# Fitting a helical minibinder to a TrbG/VirB9 protein

A phenylalanine on one of the target's strands lies against a tryptophan and a tyrosine from the starting binder, giving this site an aromatic center. The target is a TrbG/VirB9 family P-type conjugative transfer protein from Pseudomonadota, and its partner is a 63-residue minibinder.

Target sequence: LIIGYRIGARGRHAPAWTPERVFDDGSKTYIQFAPDLGTTEAPPLFVIGENKQAELVNYRVQGRYYVIDRLISVAELRLGSKKQEVVRIERQRDGRS

Starting binder sequence: GPDYASMSPAELWRQLREALKNPAKRREFIREIKKLIESPPPGQPPEVAAALKYLYEEAEEAQ

Predicted structure:
Amino acid sequence: LIIGYRIGARGRHAPAWTPERVFDDGSKTYIQFAPDLGTTEAPPLFVIGENKQAELVNYRVQGRYYVIDRLISVAELRLGSKKQEVVRIERQRDGRS
Amino acid sequence: GPDYASMSPAELWRQLREALKNPAKRREFIREIKKLIESPPPGQPPEVAAALKYLYEEAEEAQ
Repeated sequence: LIIGYRIGARGRHAPAWTPERVFDDGSKTYIQFAPDLGTTEAPPLFVIGENKQAELVNYRVQGRYYVIDRLISVAELRLGSKKQEVVRIERQRDGRS
Repeated sequence: GPDYASMSPAELWRQLREALKNPAKRREFIREIKKLIESPPPGQPPEVAAALKYLYEEAEEAQ
């Protein structure tokens, strides 16, 4: 049972480019950005494994969406270098914690 | 050398991880990625452009 996705900034405040929502259709994952912000600079997407290793994954930019041809459990969007902005995305299996 | 211009973000990430094993390979990776950032091939996907910028900075910061 999948209830949804948790989206959270790693820093003190959410970046302006924080996705509006994340959803999937059972095969592909979609990350939806605000229409006026999603076209400027696309943050790379990383999948976080159980060993906390990050892997940059293939995604396609389609308008204000990232489309990924797989389901993801834990991911991060990372932008910048020195004061890197990070948004974490977690798939909620049953919604209980 | 590798044809970075044709690689996907995931392939470029794997290339960075290999390049970080050897300082000479790291410098070559940085040099080649910088060329692509400065002179992108026609039709380069925006996700590839973003990955190149991120990986360039990541490689530069690996000391």

Every structure here is predicted, and every verdict on binding is calculated from those models rather than measured.

At the start, binder Ser8, Ala10 and Trp13, in or just before helix 1, meet the target along Glu55 to Asn58. Helix 3 stretches from target Val61 past Pro44 and Phe46 to Ser81. All swaps are in the binder, and each design builds on the best design so far.

## Helix 1 and the aromatic center

The first design, S8T with W13L, is predicted to diminish binding sharply. Binder Ser8 normally hydrogen-bonds to target Asn58, while Trp13 rests on target Phe46, Glu55 and Leu56 and hydrogen-bonds to Glu55. The variant cannot be placed reliably. Leucine lacks tryptophan's broad ring and its NH donor, a plausible cause, though the threonine may contribute.

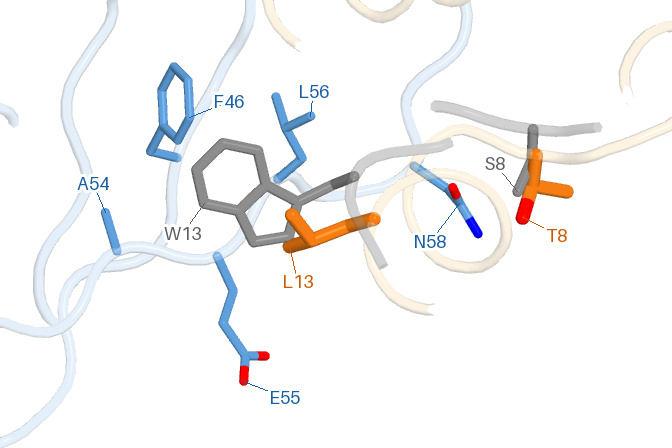
W13L and S8T near target Phe46, Glu55, Leu56 and Asn58, with old side chains gray, new ones orange and target residues blue. Throughout, dashed lines are the polar contacts of just the one model drawn; the discussion ignores those that don't recur across predictions.

With A10V and E57Y, predicted binding is also far weaker. Binder Ala10 sits against target Val57 and makes a backbone hydrogen bond to Asn58, and binder Glu57 hydrogen-bonds to target Ser81. No trustworthy complex emerges after the swaps. A branched valine may crowd that close backbone approach, or tyrosine may fit poorly by the serine.

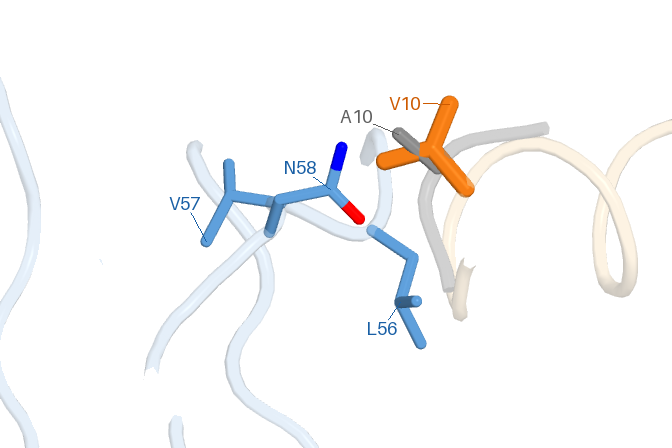
A10V beside target Leu56, Val57 and Asn58.

Pairing A10S with Y54L is strongly disfavored by the calculation. Binder Tyr54 originally lies across target Pro44, Phe46 and Arg78, and the variant's position is uncertain. Leucine probably covers less of that surface, while serine brings a polar hydroxyl toward the nonpolar target Val57.

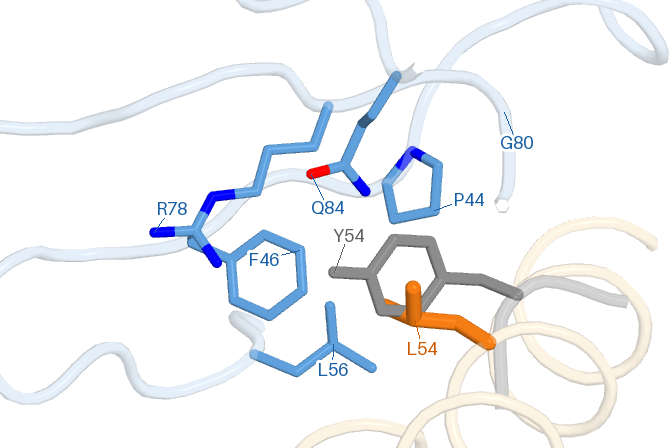
Y54L among target Pro44, Phe46, Leu56 and Arg78.

## Along helix 3

A51V together with E60K is predicted to boost binding greatly. Binder Ala51 has no consistent partner, but Val51 reaches target Pro44, Leu56 and Tyr59, and binder Pro9 now meets target Asn58. Position 60 makes no lasting contact before or after. Valine's extra methyl groups filling a hydrophobic gap is the likelier explanation, although the swaps are not tested apart. This becomes the best design so far, and both swaps carry forward.

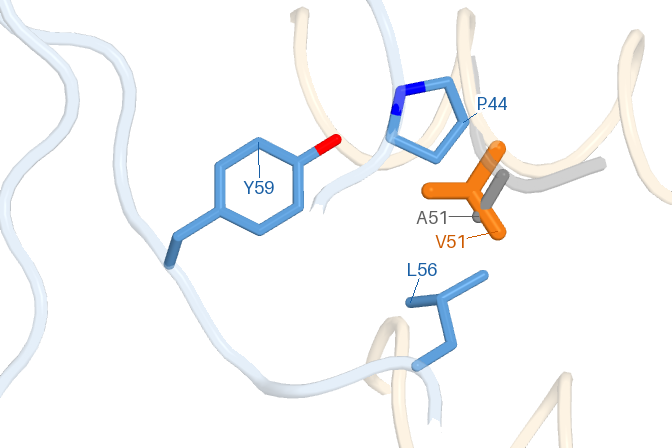
A51V facing target Pro44, Leu56 and Tyr59.

The design with E47D and E57G is expected to be a much weaker binder. Binder Glu47 lies along target Tyr59 and Arg60 and hydrogen-bonds to the Val61 backbone, while Glu57 now only grazes target Ser81. The variant has no dependable placement. Aspartate may be too short to reach that backbone, and glycine tends to loosen helices.

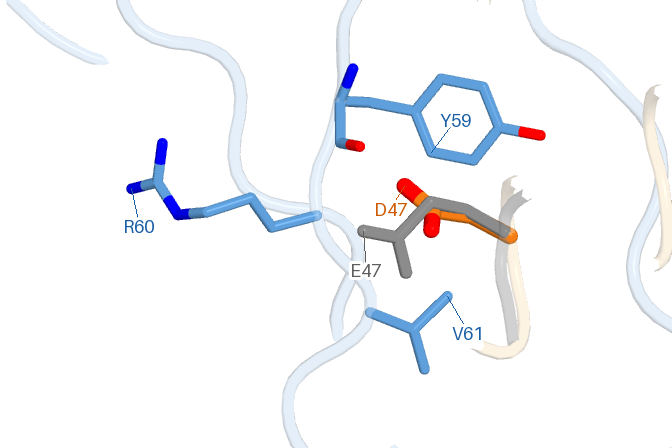
E47D, laid onto the earlier design's pose, near target Tyr59, Arg60 and Val61.

Q44L plus V51A is predicted to be very damaging. Returning to alanine removes the methyl groups that touch target Pro44, Leu56 and Tyr59, and the binding mode becomes uncertain. This fits a useful role for Val51. However, the starting design docks with alanine there, so replacing binder Gln44, a loop residue without a regular target partner, may matter too.

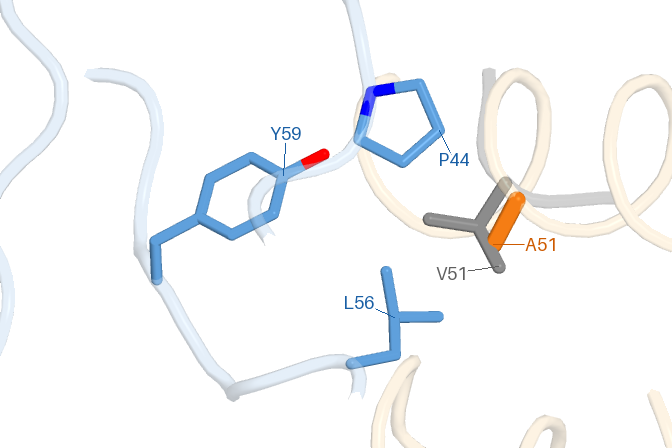
V51A opposite target Pro44, Leu56 and Tyr59.

Combining A10V with E61R makes predicted binding much weaker. Beforehand, binder Ala10 touches target Val57 and Asn58, and binder Glu61 leans on target Lys82. Afterward, the model settles on no clear arrangement. Valine may again be too bulky, and arginine would put a positive charge beside the lysine.

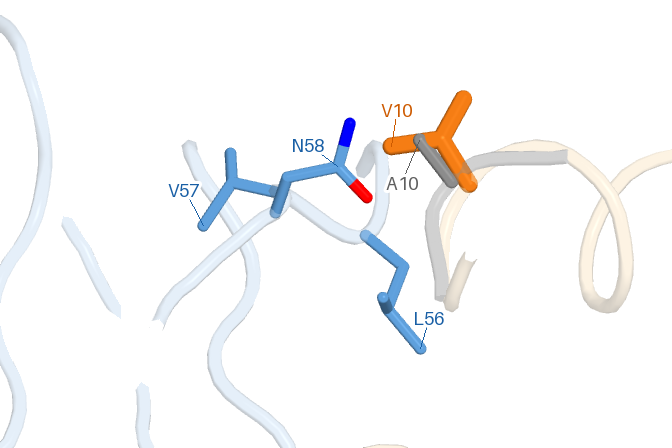
A10V next to target Leu56, Val57 and Asn58.

The calculation heavily disfavors E47I with V51W. Isoleucine cannot make Glu47's side-chain hydrogen bond to target Val61, and tryptophan probably overfills the space valine occupies by target Pro44, Leu56 and Tyr59. Without a credible model of the new complex, both remain inferences.

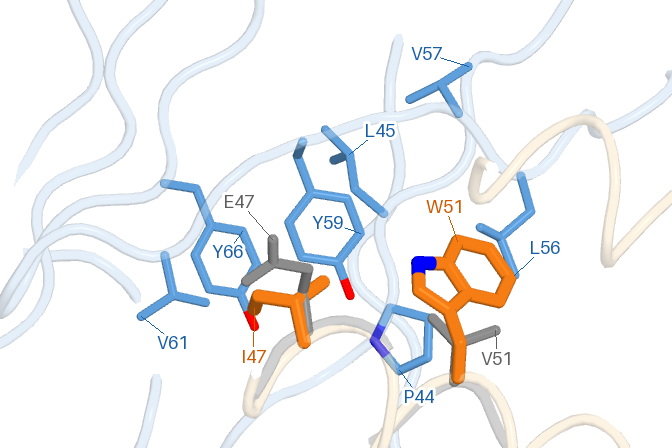
E47I and V51W, laid onto the earlier design's pose, among target Pro44, Leu56, Tyr59 and Val61.

A10Q and Y54F together are predicted to diminish binding severely. In the best design so far, Tyr54 hydrogen-bonds to target Gln84 as well as covering Pro44, Phe46 and Arg78. Phenylalanine keeps the ring but lacks the hydroxyl, and glutamine may be too long for Ala10's place against target Val57. The variant does not dock convincingly, and either swap could be responsible.

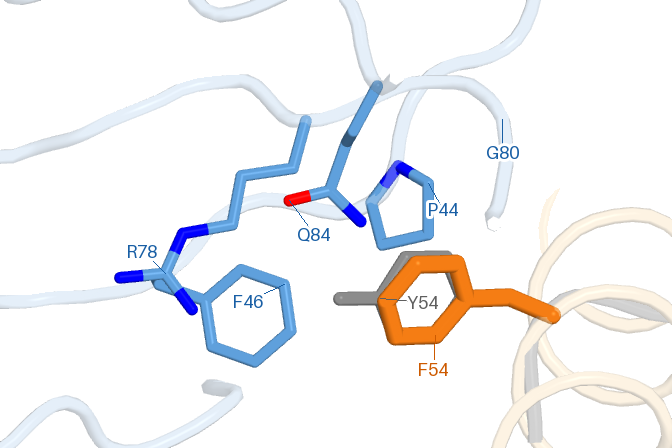
Y54F, laid onto the earlier design's pose, near target Pro44, Phe46, Arg78 and Gln84.

## The target stretch from Glu55 to Val61

Swapping prolines with P9E and P46T is expected to give a far weaker binder. Binder Pro9 rests on target Asn58 and binder Pro46 on target Val61, but their replacements cannot be located with confidence. Each proline sits near the start of a helix, where its rigid ring may both set the local shape and offer a compact contact surface.

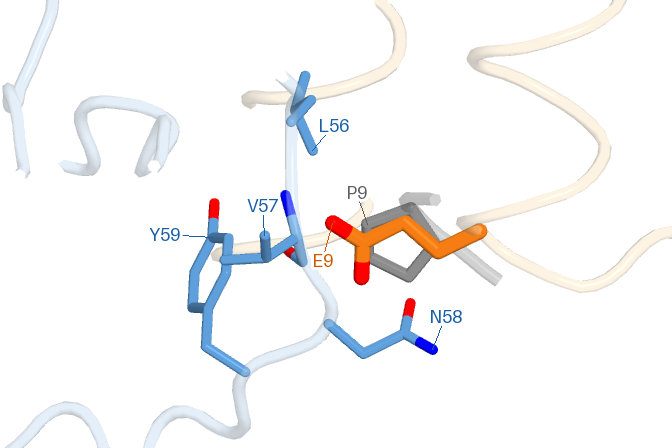
P9E, laid onto the earlier design's pose, beside target Val57, Asn58 and Tyr59.

A10V with P46F is likewise predicted to be highly damaging. Both swaps enlarge small side chains that touch target valines, Val57 and Val61 respectively, and no reliable complex results. Every design containing A10V has fared badly, which suggests limited room, though each carries another swap.

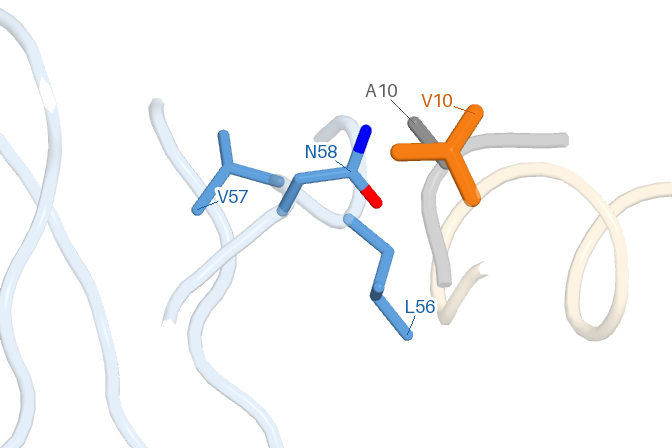
A10V alongside target Leu56, Val57 and Asn58.

Predicted binding is far weaker for E47F with E57L. The contacts of binder Glu47 with target Tyr59, Arg60 and Val61 give way to an unresolved interface. Since Glu57 only brushes target Ser81, the more obvious suspect is phenylalanine, whose side chain cannot hydrogen-bond to the target backbone.

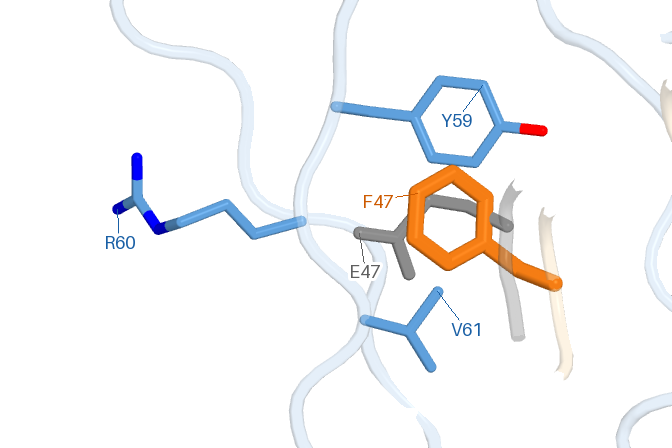
E47F by target Tyr59, Arg60 and Val61.

P9D plus R17Y is also strongly disfavored by the calculation. Aspartate replaces the proline ring against target Asn58, and tyrosine removes the positive charge that lets binder Arg17 form a salt bridge with target Glu55. Either loss could explain why the variant finds no definite position.

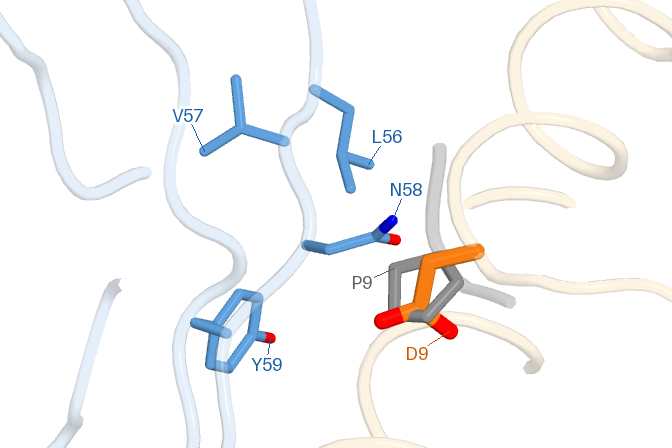
P9D, laid onto the earlier design's pose, near target Val57, Asn58 and Tyr59.

L16F with E47Q is predicted to be advantageous. Binder Gln47 keeps glutamate's contacts with target Tyr59, Arg60 and Val61 and adds a hydrogen bond to the Tyr59 backbone, although binder Ala50 leaves target Ala42. Glutamine has similar reach, but its amide both donates and accepts hydrogen bonds, which should suit exposed backbone. Neither residue at position 16 consistently touches the target, though an indirect effect is possible. Both swaps join the best design so far.

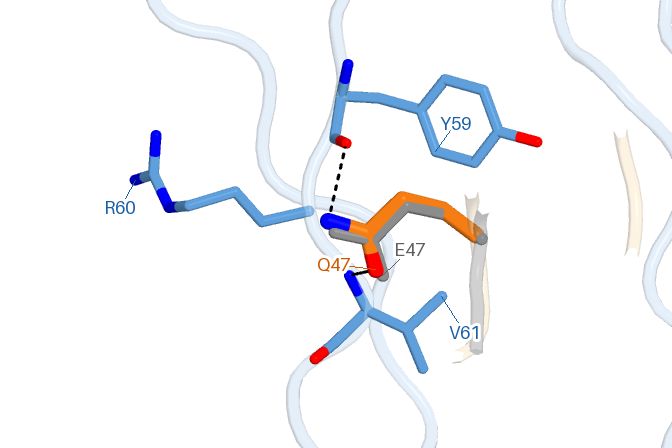
E47Q against target Tyr59, Arg60 and Val61.

## The patch around target Pro44 and the interface rim

K53N with Y54L is predicted to diminish binding greatly. Binder Leu54 still touches target Pro44 and Phe46, but loses tyrosine's contact with Arg78 and its hydrogen bond to Gln84. Binder Asn53 gives up lysine's faint touch on target Thr40. Elsewhere, Gln47 loses target Arg60 and Val61, and Val51 loses target Tyr59, while new contacts form with target Ala42, Leu56 and Ser81. The helix seems to settle differently, perhaps because leucine cannot span the tyrosine's site.

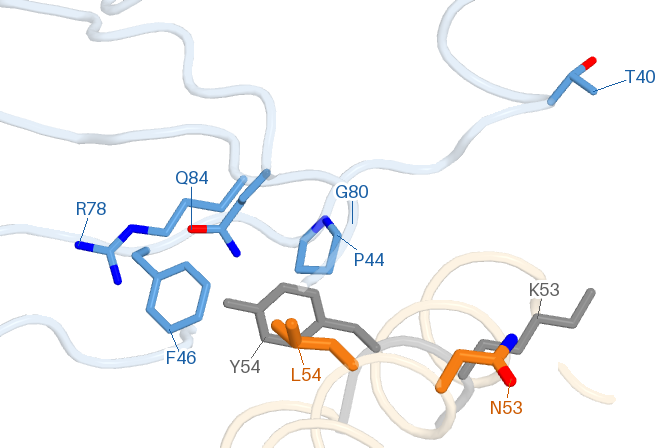
Y54L and K53N among target Thr40, Pro44, Phe46, Arg78 and Gln84.

The design carrying V51I and E61K is expected to be a weaker binder. Like valine, Ile51 touches target Pro44, Leu56 and Tyr59, and Lys61 turns a glancing contact with target Ser81 into a hydrogen bond to its backbone. Packing is gained on target Ala42, Leu56 and Val61, but binder Ala10 parts from target Val57. The contacts do not clearly explain the decline, though the larger isoleucine might nudge helix 1 away.

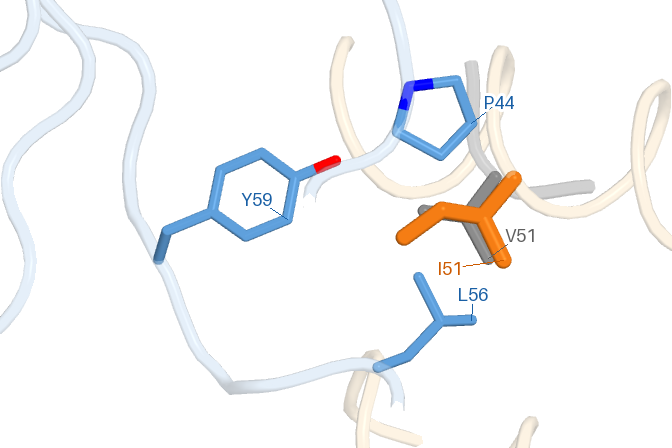
V51I facing target Pro44, Leu56 and Tyr59.

With P9R and E57V, predicted binding is much weaker. Binder Pro9 by now rests on both target Asn58 and Tyr59, while Glu57 just skims target Ser81. The variant yields no secure placement. Flexible arginine may be a poor substitute for the compact ring, and valine is less comfortable in a helix than glutamate.

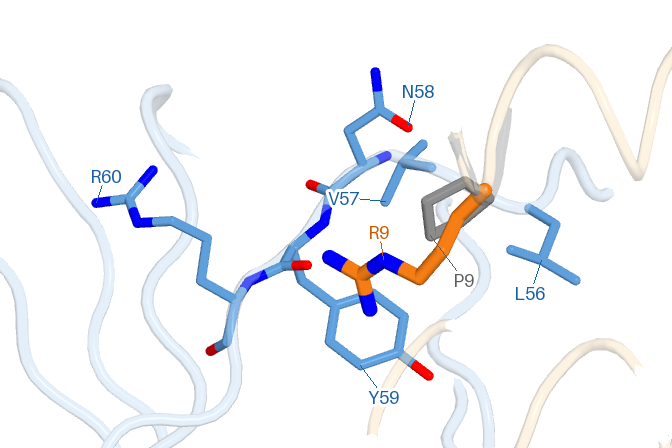
P9R, laid onto the earlier design's pose, near target Asn58, Tyr59 and Arg60.

## The whole interface

The best design overall carries L16F, E47Q, A51V and E60K. Its interface is modelled with confidence, and its predicted binding is far stronger than that of the start.

Final binder sequence: GPDYASMSPAELWRQFREALKNPAKRREFIREIKKLIESPPPGQPPQVAAVLKYLYEEAKEAQ

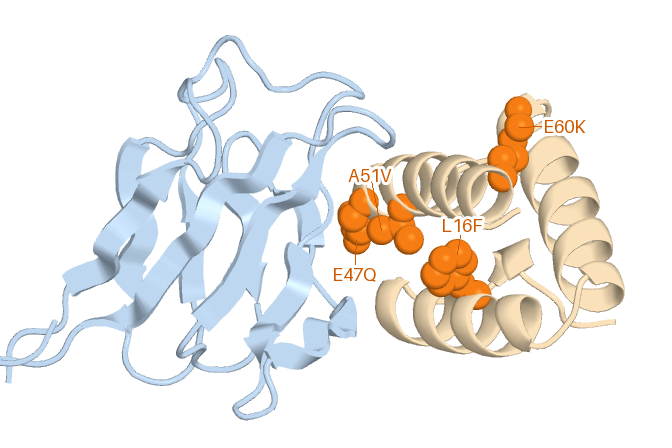
The final complex, with the target pale blue, the binder pale orange and the side chains from L16F, E47Q, A51V and E60K as orange spheres.

The predictions favor a closely fitted hydrophobic center flanked by hydrogen bonds. On helix 3, they favor valine at 51 against target Pro44, Leu56 and Tyr59, and tyrosine at 54, with its ring on target Pro44, Phe46 and Arg78 and a hydrogen bond to Gln84. At 47 they prefer glutamine, long and polar enough to bond with the backbone of target Tyr59 and Val61.

Around helix 1, the favored design keeps Ser8 bonded to target Asn58, a small Ala10 against target Val57 and a broad Trp13 over target Phe46, Glu55 and Leu56. Compact prolines stay at binder positions 9 and 46.

Because the swaps come in pairs, the warnings for individual positions are inferences. The calculations disfavor designs that enlarge binder position 10, replace those prolines, trade either central aromatic for leucine, make 47 shorter or nonpolar, or move 51 away from valine's size in either direction.